Reading a nanobody interface on a MarR-type helix-turn-helix protein

The starting design is a 115-residue nanobody (VHH) set against a mostly helical face of an HTH marR-type domain-containing protein from unclassified Candidatus Micrarchaeota. Every structure here is predicted, and every verdict on binding is computed from those models rather than measured.

Target sequence: MDNLRPLLKLKACRSILALKDVTQEWYISKLAGQSEATYVFTTCLVRKLQNLGLVECKPKGRAKIVKLTEKGMSLANSLEDMVKLTKLSANP

Starting design: QVQLQESGGGLVQPGGSLRLSCAASGSLSDYILVGWYRQPPGKQREWVATISVLGRLDYADSVKGRFAISRDNAKNTVYLQMNDLKPEDTAVYYCNALLLLEDSWGQGTQVTVSS

This is the structural model for those sequences.
């Protein structure tokens, strides 16, 4: 179980970063595909993010659309900054 | 989890200023976001401002230009300078430290802007 925590964090980061693209309608299965995660994992992740105030969910027809809150966007921007810094450090 | 303690709240006249402090029991440098939230009377808790681990500052539109968040890493403390206070700023102010999928909340400090 402890060996899965880095993978959980990676998939969480991928999901949060994917949600920055506001031109997409992020229903759960689409977010799962983009994040290379299962539907069940993504559903649980979205619930955790919602409880932390990082995302909100709105119904649209038969689907539930996931969007970042202002707090969530602040986190996503911070994660993006960290990723860019790491890529620059790894490339030279 | 870090323990957070807010201070600096109180009663102030409209147009006045207050500086809130959030002291942490440990290093805040491991946290991706540290920030301030507030719960006005009879309303839900709302985001006010955050400072990221890399120094990015973000503010709610309602407080931009009036509030300033800052951090003192040596003291493990985050501050909220609140200027030009208005009655609608009356709320309990909470500090939050977010790692990624876990957060910690302080107990809150009351800010009252009397008309």

Numbering runs sequentially along each chain, not by an antibody scheme, and all edits are to the binder. Its I32 and L33 in CDR1 and L98 in CDR3 gather around target L75. In CDR2, T50 and D58 hydrogen-bond to target S74, while binder L54 rests on target D81 and M82. CDR3 sets L100 against target K9 and C13, and L101 against target A12 and L45. Target K71 takes a salt bridge from binder D103 and a hydrogen bond from framework Y37. This design is the first running best.

1. What happens with D58->A/L101->Y? Result: predicted binding is much weaker. The mutant has no reliable pose. Alanine cannot keep the side-chain hydrogen bond to target S74, and tyrosine brings a larger group to target A12 and L45, but their effects cannot be separated.

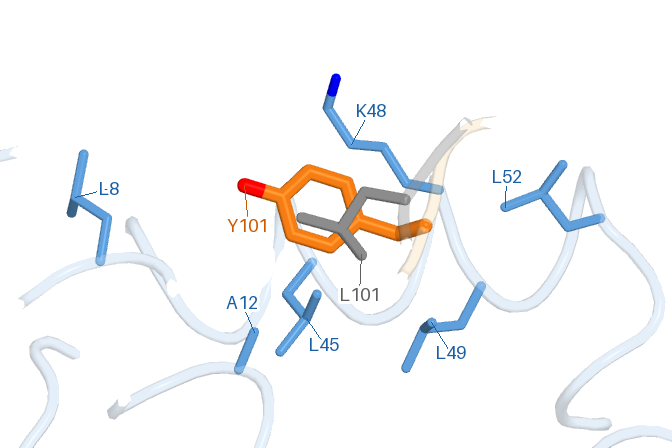
L101->Y, with the old side chain gray, the new one orange, and target residues including A12, L45 and K48 blue. The close-ups each come from a single predicted structure, whose polar contacts are dashed; the text follows the consensus of the predictions, so the two can differ.

2. How does I32->D/L100->G fare? Result: the pair is predicted to be harmful. No dependable pose emerges. In the running best, I32 touches target L75 and L100 touches target K9 and C13, so a charge at one position and no side chain at the other plausibly cost nonpolar contact.

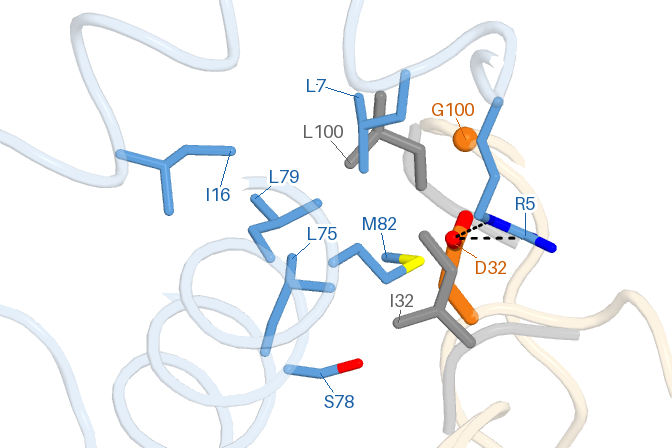
I32->D/L100->G, with target I16, L75, S78, L79 and M82.

3. What does L99->R/D103->E do? Result: the modelled interaction gets stronger, and this mutant becomes the running best. E103, one methylene longer, keeps the salt bridge to target K71 and the contact with target L52. Neither residue at 99 engages the target consistently. Elsewhere, binder Y37 loses its hydrogen bond to target K71, and D58 and L98 stop resting on target S74 and L52, respectively. The contacts do not explain the gain.

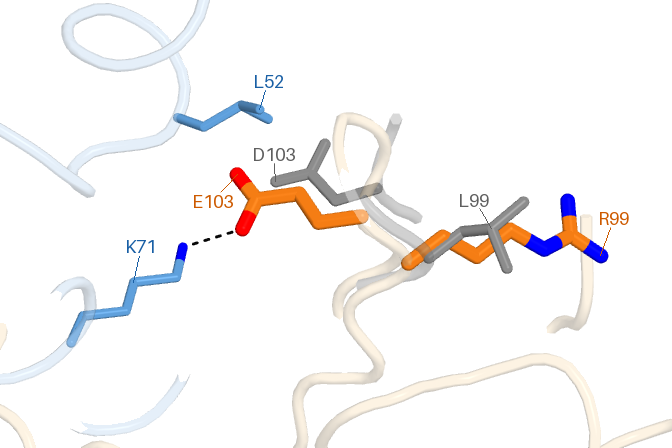
L99->R/D103->E, with target L52 and K71.

4. What should we expect from I32->Y/L57->I? Result: the pair is predicted to be beneficial, and both edits are carried forward. Y32 keeps the contact with target L75, reaches target L79 and adds a backbone hydrogen bond with target S78. Binder S52 and V53 now meet target S78 and M82, respectively. Position 57 has no lasting contact before or after, so the ring spreading along the helix is the likelier cause, though it is not tested alone.

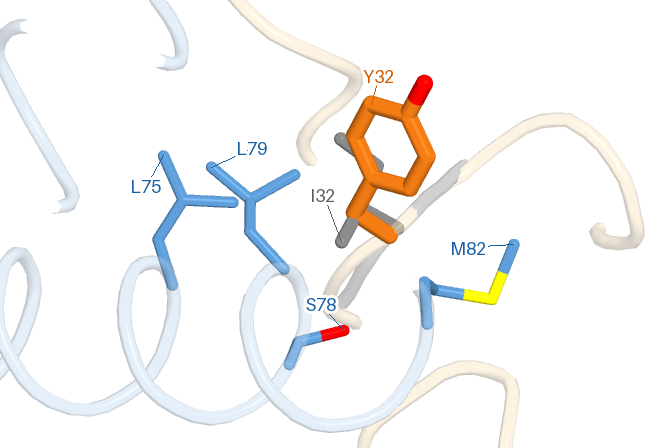
I32->Y, with target L75, S78, L79 and M82.

5. And Y32->I/L33->F? Result: this mutant is far inferior by the score. It cannot be placed with confidence. Isoleucine at 32 allows a pose in earlier designs, so suspicion falls on phenylalanine, which may be too bulky where L33 meets target S74 and L75.

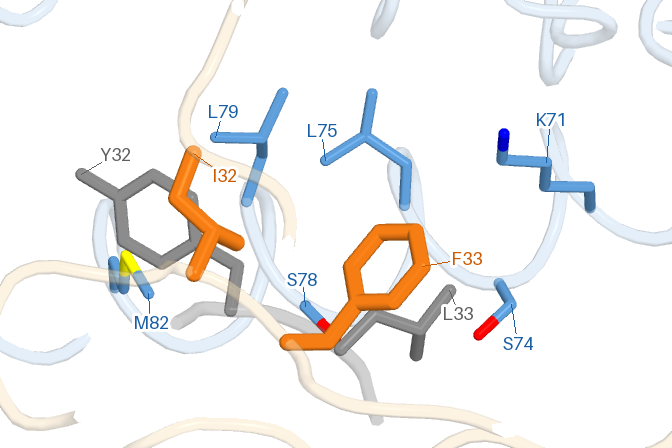
Y32->I/L33->F, with target S74, L75, S78 and L79.

6. Where does L33->V/V53->I lead? Result: predicted binding is stronger, and both edits join the running best. V33 still lies against target S74 and L75, and I53 against target M82. Binder Y32 now reaches that methionine too, while T50 trades its hydrogen bond to target S74 for simple packing. Trimming one side chain and extending another may let the loops sit more snugly.

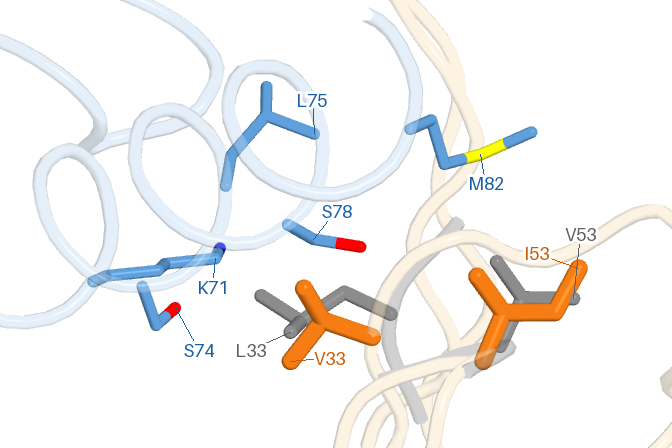
L33->V/V53->I, with target S74, L75 and M82.

7. What comes of L54->I/N96->A? Result: the pair is predicted to be strongly deleterious. The pose becomes uncertain. Binder L54 lies across target D81, M82 and L85, where a differently branched isomer may fit poorly. N96 only grazes target K71, but it could help shape the base of CDR3.

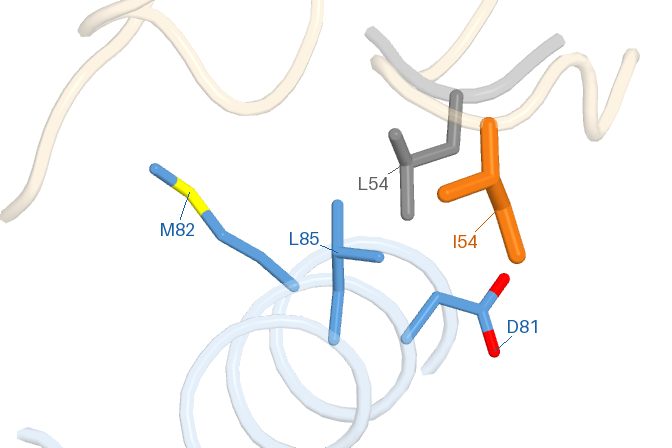
Binder L54->I, with target D81, M82 and L85.

8. How about S52->D/N96->Y? Result: the modelled interaction gets much weaker. No convincing pose is found. S52 sits against target S78, so aspartate might be repelled by target D81, a helical turn away. Tyrosine at 96 might also crowd the space near target K71.

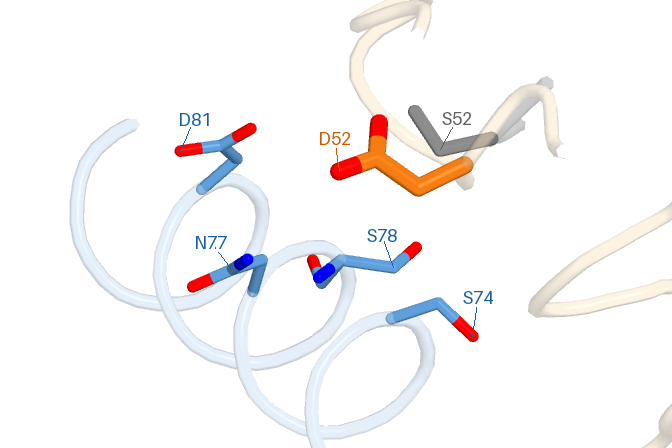
S52->D laid onto the earlier design's pose, with target S74, N77, S78 and D81.

9. Which way does R99->G/E103->G go? Result: it is predicted to be very harmful. The binder has no settled placement. Glycine at 103 removes the side chain that pairs with target K71 and touches target L52. R99 merely brushes target L75, but two glycines may also loosen CDR3.

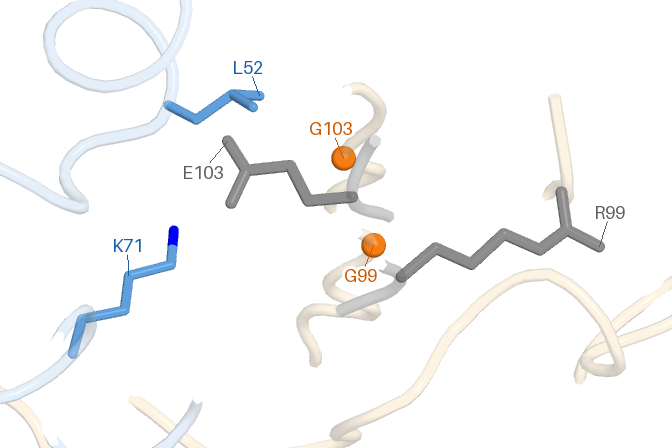
R99->G/E103->G, with target L52 and K71.

10. What follows from L101->Y/E103->W? Result: predicted binding is far weaker. There is no trustworthy pose to inspect. In the running best, L101 rests on target L45 and K48, and E103 pairs with target K71. Tryptophan cannot form that salt bridge, and two new rings may be hard to accommodate.

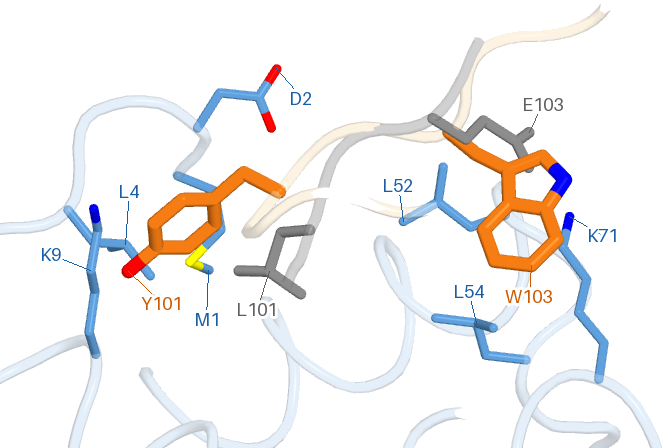
L101->Y/E103->W laid onto the earlier design's pose, with target K9, L52, L54 and K71.

11. What is the effect of Y32->W/E102->L? Result: the mutant is markedly inferior by the score. Its placement is unresolved. Y32 nestles among target L75, L79 and M82, where a double ring may be too large. E102 has only a glancing contact with target L52, though losing its charge could matter too.

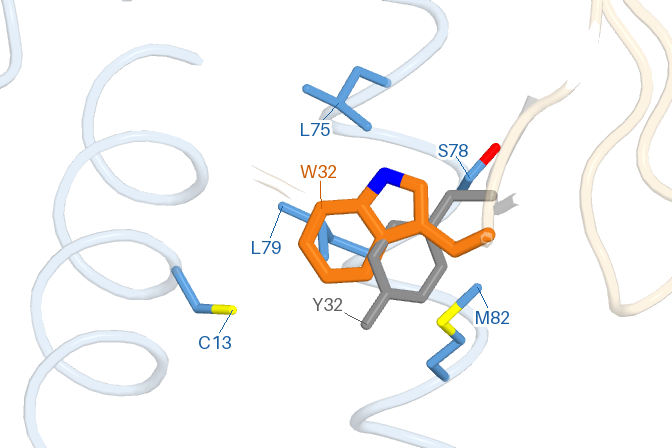
Y32->W, with target C13, L75, S78, L79 and M82.

12. How does Y32->N/L100->G compare? Result: the modelled interaction gets far weaker. No firm pose remains. Binder Y32 and L100 both touch target L79, with L100 also covering target K9 and C13. A small amide and a glycine would probably leave much of that surface bare.

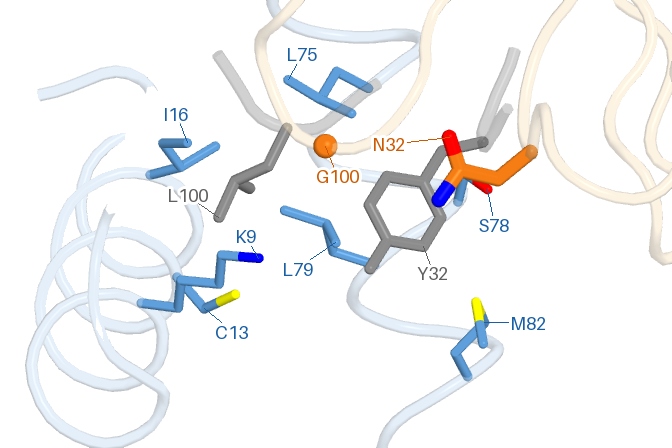
Y32->N/L100->G laid onto the earlier design's pose, with target K9, C13, L75, L79 and M82.

13. What about S52->N/L101->Y? Result: the pair is predicted to be highly deleterious. Here there is a pose to read. N52 stays on target S78 and adds a hydrogen bond to target D81, while Y101 keeps target L45 and K48. Binder T50 regains its hydrogen bond to target S74, and L100 shifts from target C13 to A12. However, V33 loses target S74 and L98 loses target L54. The disturbed packing may outweigh the new hydrogen bonds.

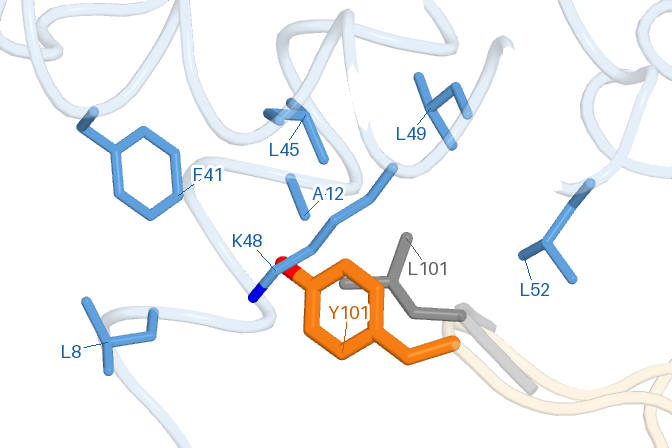
L101->Y, with target A12, F41, L45 and K48.

14. What does Y32->D/L98->F bring? Result: predicted binding is much weaker. The model offers no reliable arrangement. Aspartate would put a charge among target L75, L79 and M82, and phenylalanine may overfill the space L98 occupies against target L54 and L75. Either could be responsible.

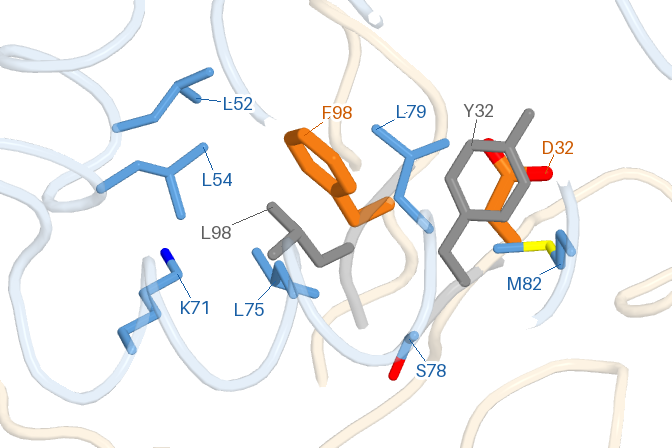
Y32->D/L98->F, with target L54, L75, L79 and M82.

15. How does L98->P/E103->L turn out? Result: it is predicted to be severely harmful. The pose is again in doubt. Proline may bend CDR3 and give up the contacts with target L54 and L75, while leucine at 103 has no charge to offer target K71.

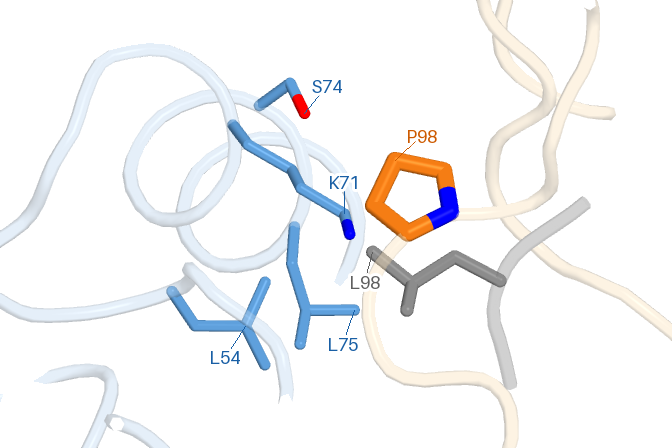
L98->P laid onto the earlier design's pose, with target L54, K71, S74 and L75.

16. What happens with L100->W/E103->F? Result: the mutant is greatly inferior by the score. No clear pose emerges. Tryptophan may be too large for the place L100 holds among target K9, C13 and L79, and phenylalanine forfeits the salt bridge to target K71.

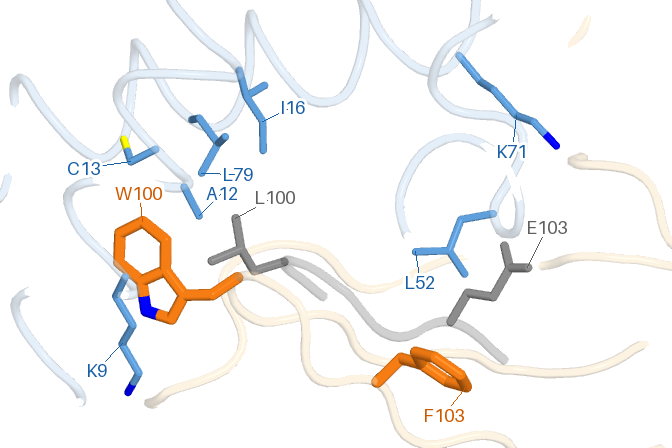
L100->W/E103->F, with target K9, C13, L52, K71 and L79.

The best design overall is mutant 6, carrying I32->Y/L33->V/V53->I/L57->I/L99->R/D103->E. Its predicted binding is far stronger than that of the start, and its interface is modelled with confidence.

Final design: QVQLQESGGGLVQPGGSLRLSCAASGSLSDYYVVGWYRQPPGKQREWVATISILGRIDYADSVKGRFAISRDNAKNTVYLQMNDLKPEDTAVYYCNALRLLEESWGQGTQVTVSS

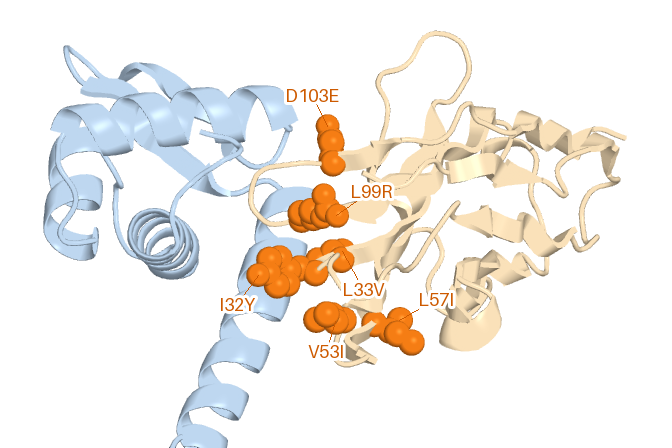
The whole final complex, target pale blue and binder pale orange, with side chains that differ from the start as orange spheres.

What, then, does this target want? The predictions favor closely fitted, largely nonpolar cover for target L75, L79 and M82: tyrosine at binder position 32, compact valine at 33, isoleucine at 53 and leucine at 54. In CDR3 they favor leucines at 98, 100 and 101, extending the cover to target L54, C13 and L45, and an acid at 103, glutamate in the best design, to pair with target K71. Small polar T50 and S52 meet target S74 and S78, while binder Y37, W47 and R56 rest on target K71, E70 and N77.

Because the edits come in pairs, each warning is an inference. The predictions disfavor a small polar residue or tryptophan at 32, aromatic rings at 33, 98, 100 or 101, isoleucine at 54, aspartate or asparagine at 52, glycine or proline along the contacting stretch of CDR3, and loss of the acid at 103. They also appear to favor preserving snug packing over adding hydrogen bonds at its expense.